Biochemist: The target is a bacterial YlxR family protein: MERTCLVTKTKAHPSALLRFTVQNGQLVFDETFKASGRGGYVLKDKVALEKLPKLAGKIAYFLKKKKVEVSLDELEKVKAQALIN

The starting binder is a nanobody, numbered sequentially along its chain: EVQLVESGGGLVQPGGSLRLSCTASGMVFNILDIGWYRQAPGNQRELAATINSYGILTYADSVKGRFTISRDKNTVYLQMNSLKPEDTAVYYCHLVIRRTPTRIVYYWGQGTQVTVSS

Computed backbone of the complex, before any changes:
């Protein structure tokens, strides 16, 4: 089943995507795709991942949240992991 | 913690004017960006006008020359002149703050409806 990348609008199989959720007002990476709630998807692509911090507010409204907090340190760790694998 | 209160929307005829305001209250520090986005039915939410932490103004091409954004501390205003039916949308106040060197918080208001119709 394909999902649309929130950054690039590209459709891809979940294996090519990262899943994010908002938990307690924080943007959280859902590595196992098992976290409850509405999820947003971002392509495992350098260009897409570099845009993610700028688009966190857009992700928030897609996930129906009025507030989203983002840890830049945690995002950098996720980006590094995704680009190695 | 932070609340955004929007006002100024309404129904107006083409060529008319409206002034939107948004006040950010609570623990509002280190504003990186503040301003207005808009969303017409069936469309994605898109930038209308924003002010960044350096005072640089950004406008959508479709509103340049007609809309003017301004800021007074934690209140941002959008003066909308020469309104067109295409400006009909829900207008959302948007606030981006830096909580710490590595933590950014994004806020959206409830939205205020602007309708431009004959």
């Amino acid at each position: 089943m394909e999902r649309t990348c929130l950054v690039t609008k590209t459709k891809a199989h979940p294996s090519a995507l990262l899943r994010f959720t908002v938990q307690n007002g924080q943007l959280v990476f859902d590595e196992t795709f098992k976290a409850s709630g509405r999820g947003g998807y971002v392509l495992k692509d350098k260009v897409a991942l570099e845009k993610l911090p700028k688009l966190a507010g857009k992700i928030a409204y897609f996930l129906k949240k009025k507030k989203v907090e983002v840890s830049l340190d945690e995002l950098e760790k996720v980006k590094a992991q995704a680009l190695i694998n | 913690e932070v609340q955004l209160v929007e006002s100024g929307g309404g129904l107006v005829q083409p060529g008319g004017s409206l002034r939107l305001s948004c006040t950010a209250s609570g623990m509002v520090f280190n504003i990186l960006d503040i301003g207005w986005y808009r969303q017409a039915p069936g469309n994605q939410r898109e930038l209308a006008a924003t002010i960044n932490s350096y005072g640089i103004l950004t406008y959508a091409d479709s509103v340049k020359g007609r809309f003017t954004i301004s800021r007074d501390k934690n209140t941002v205003y959008l003066q909308m002149n020469s309104l067109k039916p295409e400006d009909t949308a829900v207008y959302y106040c948007h606030l981006v703050i830096r909580r710490t060197p590595t933590r950014i918080v994004y806020y959206w208001g409830q939205g205020t409806q602007v309708t431009v119709s004959s």

Structural biologist: All the structures and binding effects here are computed and would need experiments to confirm them.

Biochemist: The first mutant changes Arg98 to Ser and Arg99 to Lys in the binder's CDR3 loop. What happens?

Structural biologist: Arg98 only grazes target Leu72, and Arg99 has no stable contact. Predicted affinity is higher, so this becomes the baseline. Ser98 makes no lasting contact, but Lys99 forms a salt bridge with target Glu69 and lies against it, while binder Arg103 stops packing there. The new charge pair may explain the gain, though neither substitution is tested alone.

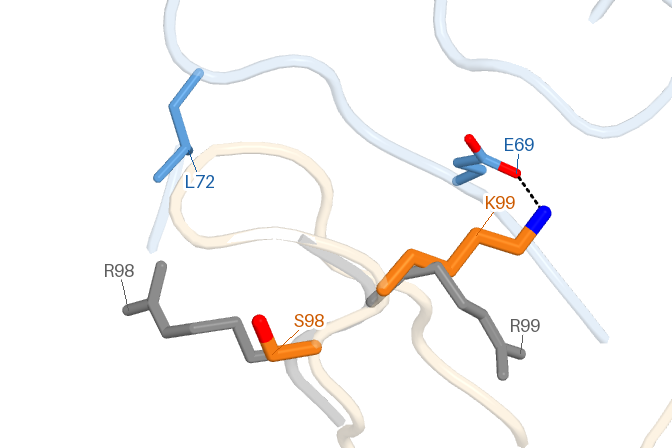
Arg99 to Lys and Arg98 to Ser with target Glu69 and Leu72, showing old side chains in gray, new ones in orange and target residues in blue. Throughout, dashed lines are the polar contacts of just the one model drawn; the text goes by what most predictions agree on, which may be fewer bonds.

Biochemist: What about Thr102 to Val with Tyr107 to Gly, also in CDR3?

Structural biologist: Thr102 makes a backbone hydrogen bond with target Leu72 and rests on Asp73; Tyr107 lies against target Lys67. The pair is computed to be strongly unfavorable, with no reliable binding pose. Glycine removes the ring and loosens the backbone, which could be responsible.

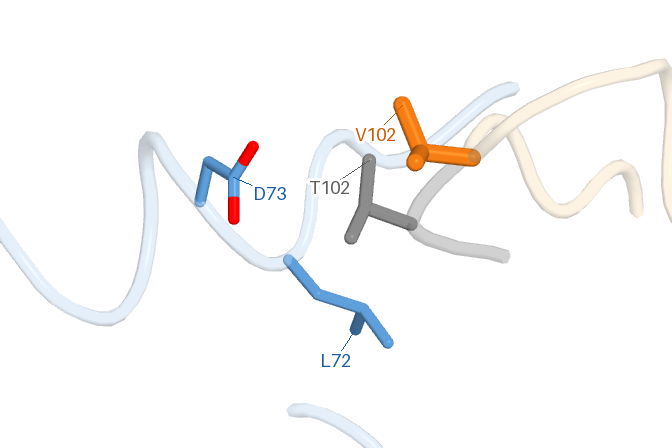
Thr102 to Val, with target Leu72 and Asp73.

Biochemist: And Arg103 to Ser with Tyr106 to Ala, in the same loop?

Structural biologist: Arg103 forms a salt bridge with target Glu69. Tyr106 hydrogen-bonds to the target's Pro53 backbone, covers Ala56, Gly57, Val68 and Val70, and pairs backbones with Val68. The change is computed to be favorable, and both substitutions carry forward.

Ser103 hydrogen-bonds to Glu69, while Ala106 keeps the Ala56 contact and the backbone bond. Binder Gln39 gains a hydrogen bond to target Tyr61, and Lys99 retains only its salt bridge. Smaller side chains may let the binder settle more comfortably.

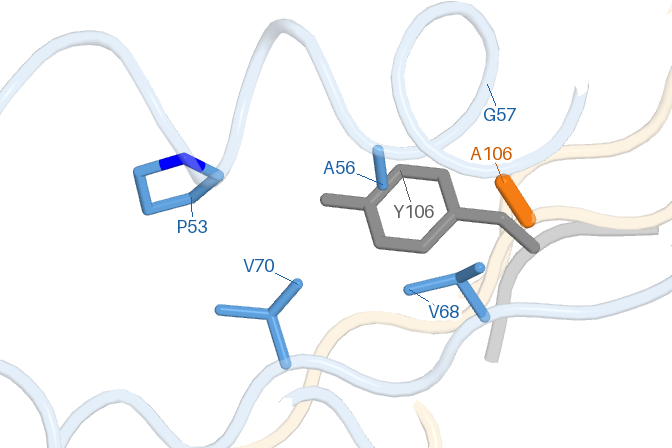
Tyr106 to Ala, with target Pro53, Ala56, Gly57, Val68 and Val70.

Biochemist: How do Pro101 to Tyr and Val105 to Phe fare in CDR3?

Structural biologist: Pro101 just brushes target Leu72, and Val105 sits against Lys67 and Glu69. Predicted affinity is much lower, and no convincing complex emerges. Losing proline could reshape the loop, or phenylalanine could be too bulky.

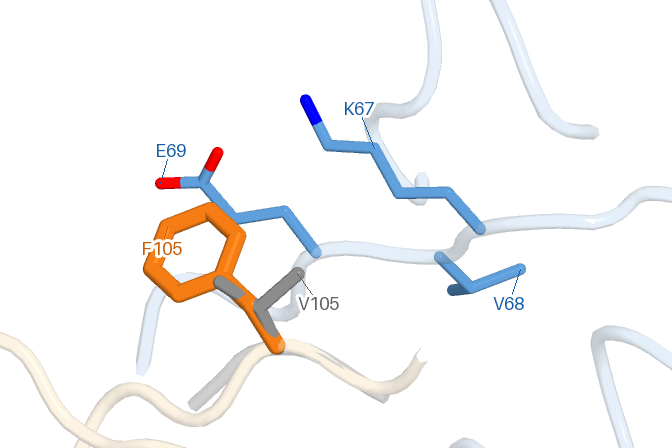
Val105 to Phe, with target Lys67, Val68 and Glu69.

Biochemist: What of Ile104 to Tyr with Tyr107 to Arg?

Structural biologist: Ile104, also in CDR3, pairs backbones with target Val70, and Tyr107 rests on Lys67. These are computed to be highly unfavorable, leaving the pose uncertain. Arginine would put positive charge beside a lysine, and tyrosine might disturb the backbone pairing.

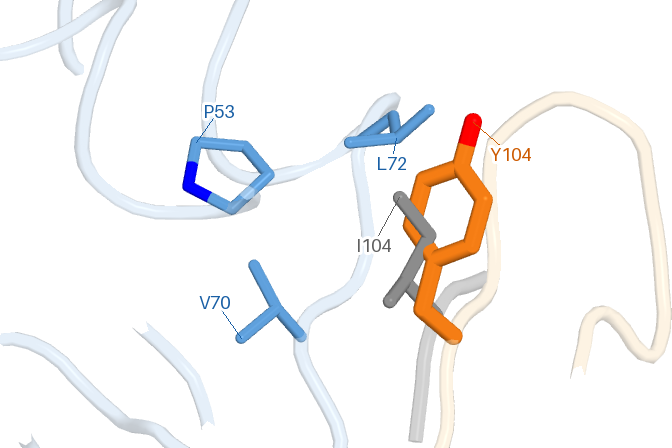
Ile104 to Tyr, with target Pro53, Val70 and Leu72.

Biochemist: Suppose we take Lys99 to Arg and Ile104 to Leu?

Structural biologist: Lys99 supplies the salt bridge to target Glu69, and Ile104 the backbone bond to Val70. Although both substitutions are conservative, predicted affinity is far lower, without a dependable pose. Isoleucine branches next to the backbone and favors an extended strand, which leucine may support less well.

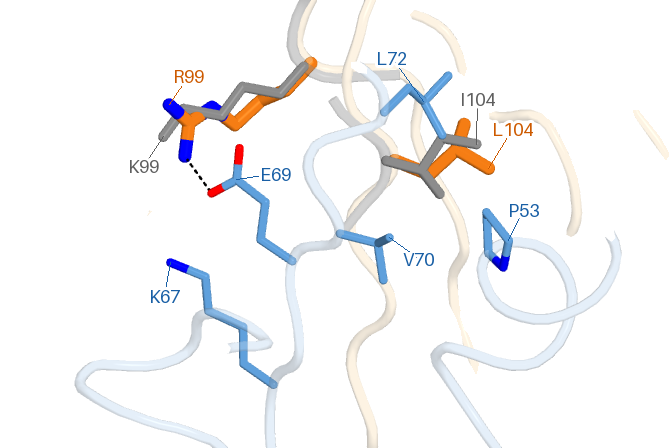
Ile104 to Leu and Lys99 to Arg, with target Pro53, Lys67, Glu69, Val70 and Leu72.

Biochemist: How about Ser103 to His with Ala106 to Gln?

Structural biologist: Ser103 hydrogen-bonds to target Glu69; Ala106 touches Ala56 and bonds to the Val68 backbone. This mutant is computed to be very unfavorable and cannot be placed confidently. Both side chains grow, but the earlier arginine and tyrosine were accommodated, so size alone is no explanation.

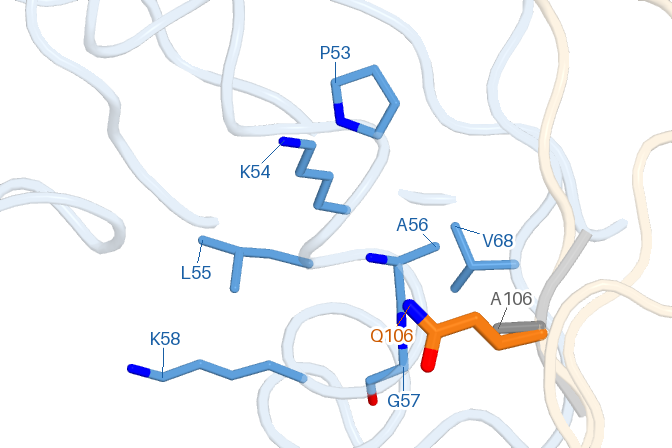
Ala106 to Gln, with target Pro53, Ala56, Gly57 and Val68.

Biochemist: What do Val105 to Glu and Tyr107 to Asp do?

Structural biologist: Both original residues lean on target Lys67, and Val105 also touches Glu69. Predicted affinity is sharply lower, with no trustworthy pose. Acids might attract the lysine, but they probably sacrifice nonpolar packing, and Glu105 could repel Glu69.

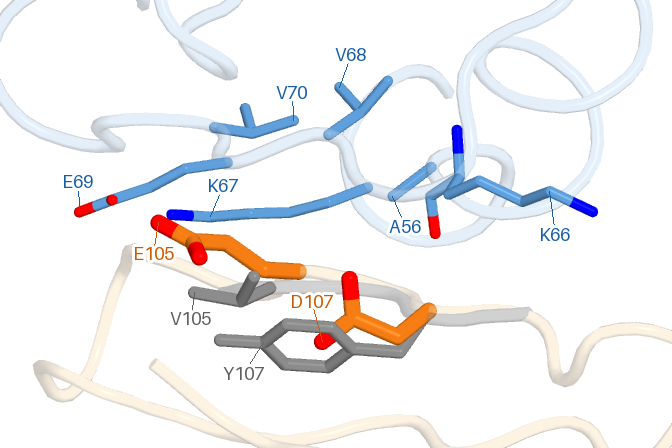
Val105 to Glu and Tyr107 to Asp, with target Lys67 and Glu69.

Biochemist: And Ser103 to Asn with Tyr107 to Phe?

Structural biologist: Serine bonds to target Glu69, and tyrosine lies along Lys67. The combination is computed to be strongly unfavorable, and the pose is unresolved. Asparagine can still donate hydrogen bonds and phenylalanine keeps the ring, so the contacts do not explain this.

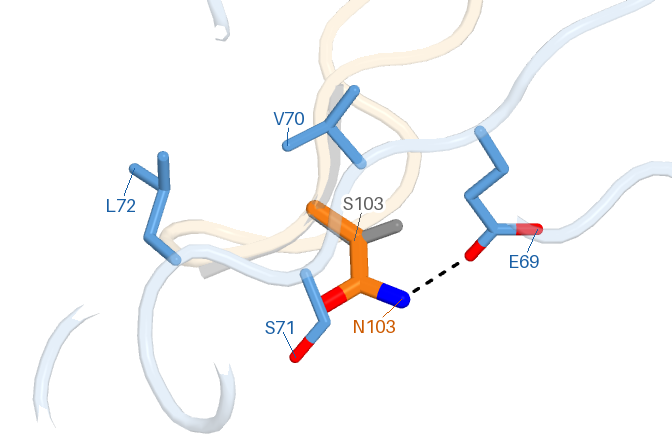
Ser103 to Asn, with target Glu69, Val70, Ser71 and Leu72.

Biochemist: What happens with Val105 to Ala and Tyr107 to Gly?

Structural biologist: Valine and tyrosine together cover target Lys67, with valine reaching Glu69 too. Much lower affinity is predicted, and no clear binding mode appears. Trimming both likely strips away the surface that meets these long side chains.

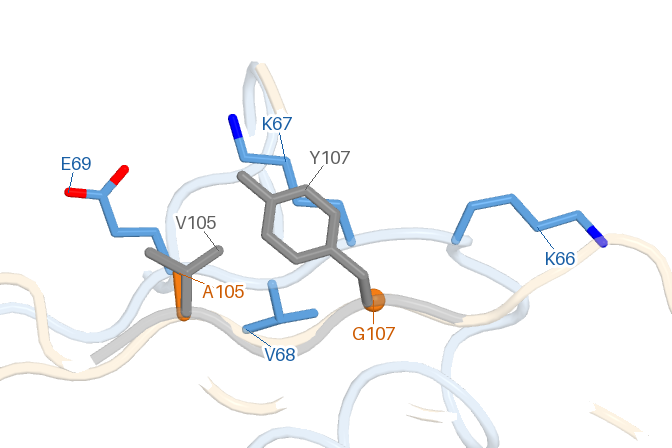
Val105 to Ala and Tyr107 to Gly, with target Lys67 and Glu69.

Biochemist: What if Thr102 to Val accompanies Tyr107 to Arg?

Structural biologist: In this baseline, Thr102 packs against and hydrogen-bonds to target Asp73, besides its backbone bond with Leu72. Tyr107 still meets Lys67. The pair is computed to be severely unfavorable, with no credible pose. Valine cannot make threonine's side-chain hydrogen bond, and arginine may repel Lys67; either could contribute.

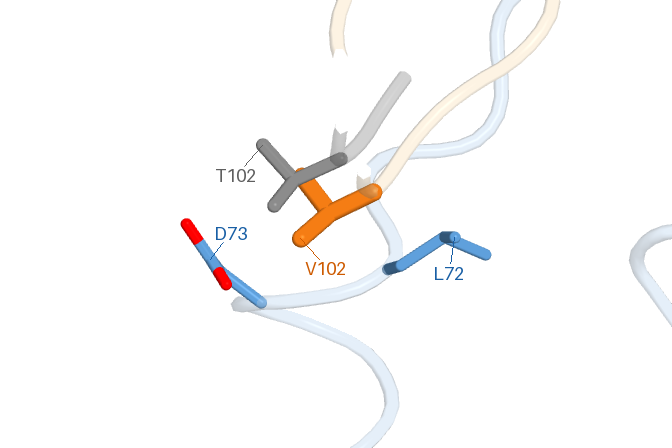
Thr102 to Val, with target Leu72 and Asp73.

Biochemist: How about the binder's Ser53 to Asp, in CDR2, with Ala106 to Asp?

Structural biologist: Ser53 has no persistent target contact, whereas Ala106 sits against target Ala56 and pairs with Val68. Predicted affinity is far lower, and the binder finds no reliable position. Burying a charge at 106 in those nonpolar surroundings seems the likelier cost.

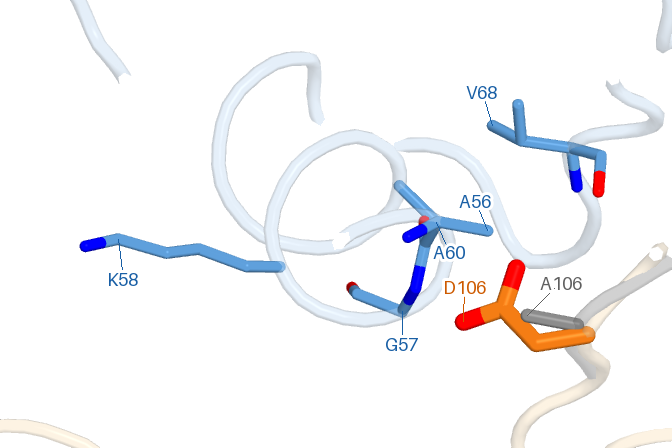
Ala106 to Asp, with target Ala56, Gly57, Lys58, Ala60 and Val68.

Biochemist: And Lys99 to Arg with Tyr107 to Trp?

Structural biologist: Lys99 pairs with target Glu69, and Tyr107 contacts Lys67. Predicted affinity is essentially unchanged, so the baseline stands. Arg99 keeps the salt bridge and adds packing, Trp107 lies on Lys67, and binder Thr102 loses its hydrogen bond to Asp73. Since arginine is tolerated here, Leu104 becomes the likelier cause of the earlier loss with Arg99.

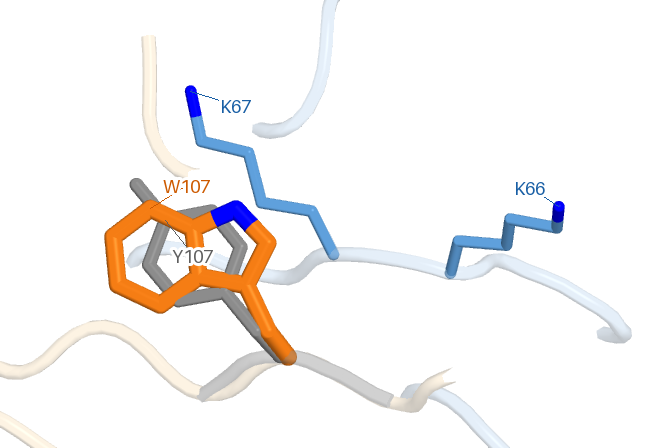
Tyr107 to Trp, with target Lys66 and Lys67.

Biochemist: What about Ser98 to Arg with Thr102 to Val?

Structural biologist: Ser98 has no steady partner; Thr102 bonds to target Asp73 and the Leu72 backbone. This is computed to be favorable and becomes the baseline. Val102 gives up the Asp73 hydrogen bond but keeps the packing and backbone bond. The restored Arg98 only skims Leu72, and binder Ser103 now also packs against Glu69.

Valine's preference for strands may help, though the credit cannot be divided. Its acceptance here suggests that the earlier losses with Val102 came from replacing Tyr107.

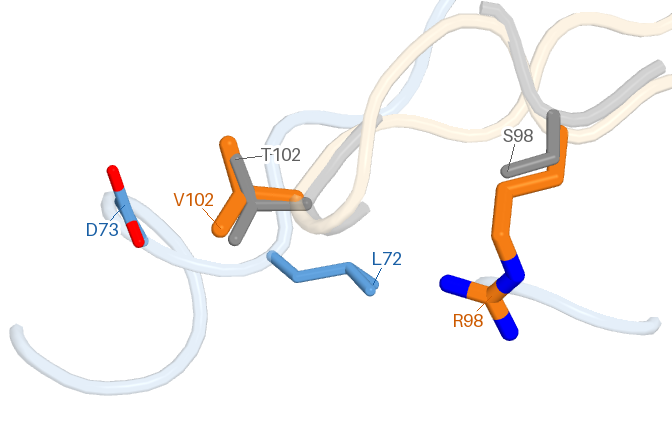
Thr102 to Val and Ser98 to Arg, with target Leu72 and Asp73.

Biochemist: How do Val102 to Ile and Val105 to Tyr compare?

Structural biologist: Val102 contacts target Leu72 and Asp73, and Val105 contacts Lys67 and Glu69. Predicted affinity is much lower. The binder adopts a different pose in which neither new residue holds a contact. Added bulk may disrupt the original fit, consistent with the mutant carrying Phe105.

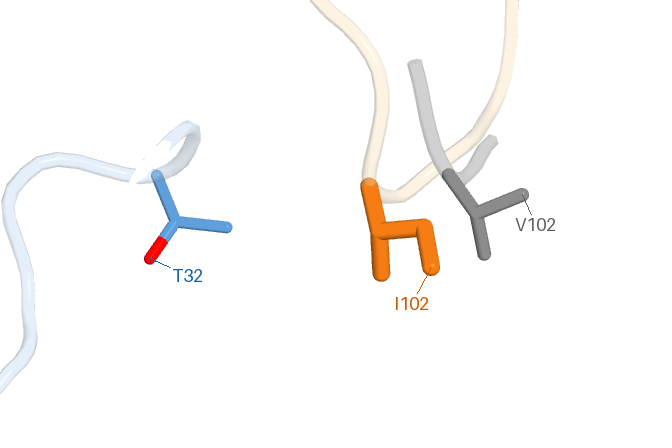
Val102 to Ile, with target Thr32.

Biochemist: And Ser103 to Trp with Tyr107 to Arg?

Structural biologist: Ser103 bonds to and packs against target Glu69, while Tyr107 covers Lys67. The substitutions are computed to be very unfavorable. The binder shifts, with Trp103 against target Phe29 and Glu31, and Arg107 grazing Thr32. Losing both original contacts plausibly undermines the earlier arrangement.

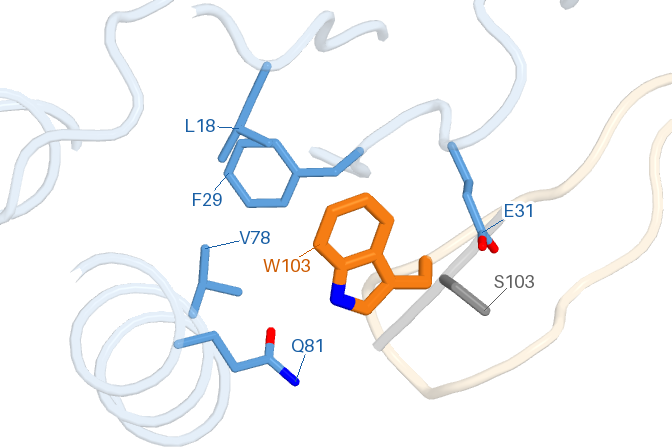
Ser103 to Trp, with target Leu18, Phe29, Glu31, Val78 and Gln81.

Biochemist: What do Ile104 to Phe and Val105 to Lys give?

Structural biologist: Ile104 pairs backbones with target Val70, and Val105 lies across Lys67 and Glu69. Predicted affinity is far lower, with no well-defined pose. Removing two adjacent strand-favoring residues may weaken the pairing, and Lys105 could repel Lys67.

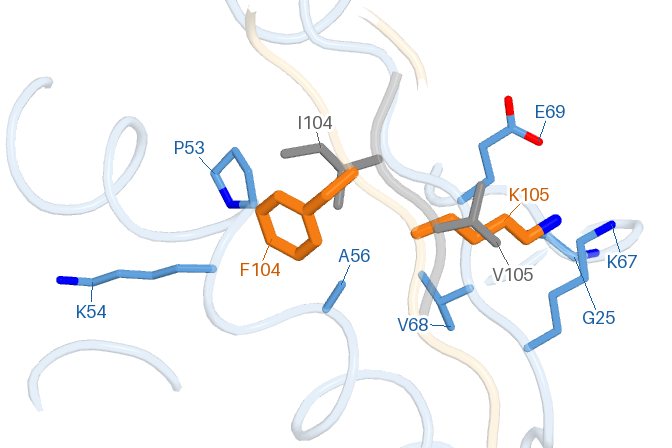
Ile104 to Phe and Val105 to Lys, with target Pro53, Ala56, Lys67, Val68 and Glu69.

Biochemist: Which design is best overall?

Structural biologist: The one carrying Arg99 to Lys, Thr102 to Val, Arg103 to Ser and Tyr106 to Ala. Its interface is confidently modelled, and its predicted affinity is far higher than the starting binder's.

Its sequence is: EVQLVESGGGLVQPGGSLRLSCTASGMVFNILDIGWYRQAPGNQRELAATINSYGILTYADSVKGRFTISRDKNTVYLQMNSLKPEDTAVYYCHLVIRKTPVSIVAYWGQGTQVTVSS

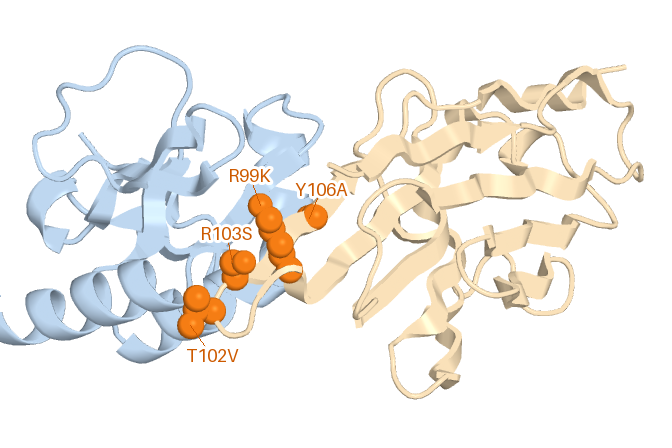
The final complex, with the target pale blue, the binder pale orange and side chains that differ from the start as orange spheres.

Biochemist: So what does this target want from a binder?

Structural biologist: The predictions favor an extended CDR3 running along the target's strand, with binder Val102, Ile104, Ala106 and framework Trp108 pairing backbones with target Leu72, Val70, Val68 and Lys66, respectively. They favor branched residues at 102, 104 and 105, and alanine at 106 facing target Ala56.

Target Glu69 is best met by a positive side chain at 99 and serine at 103. Target Lys67 suits Val105, tyrosine or tryptophan at 107, and a salt bridge from binder Glu1. On the target's helix, binder Gln39, Arg45 and Trp108 engage Tyr61, while His94 and Trp108 meet Gly57.

The predictions argue against replacing Ile104 or Val105, putting glutamine or aspartate at 106, and using glycine or charged residues at 107. Even conservative substitutions need caution, as the mutant with Asn103 and Phe107 shows. Because every substitution comes in a pair, these preferences for individual positions remain inferences.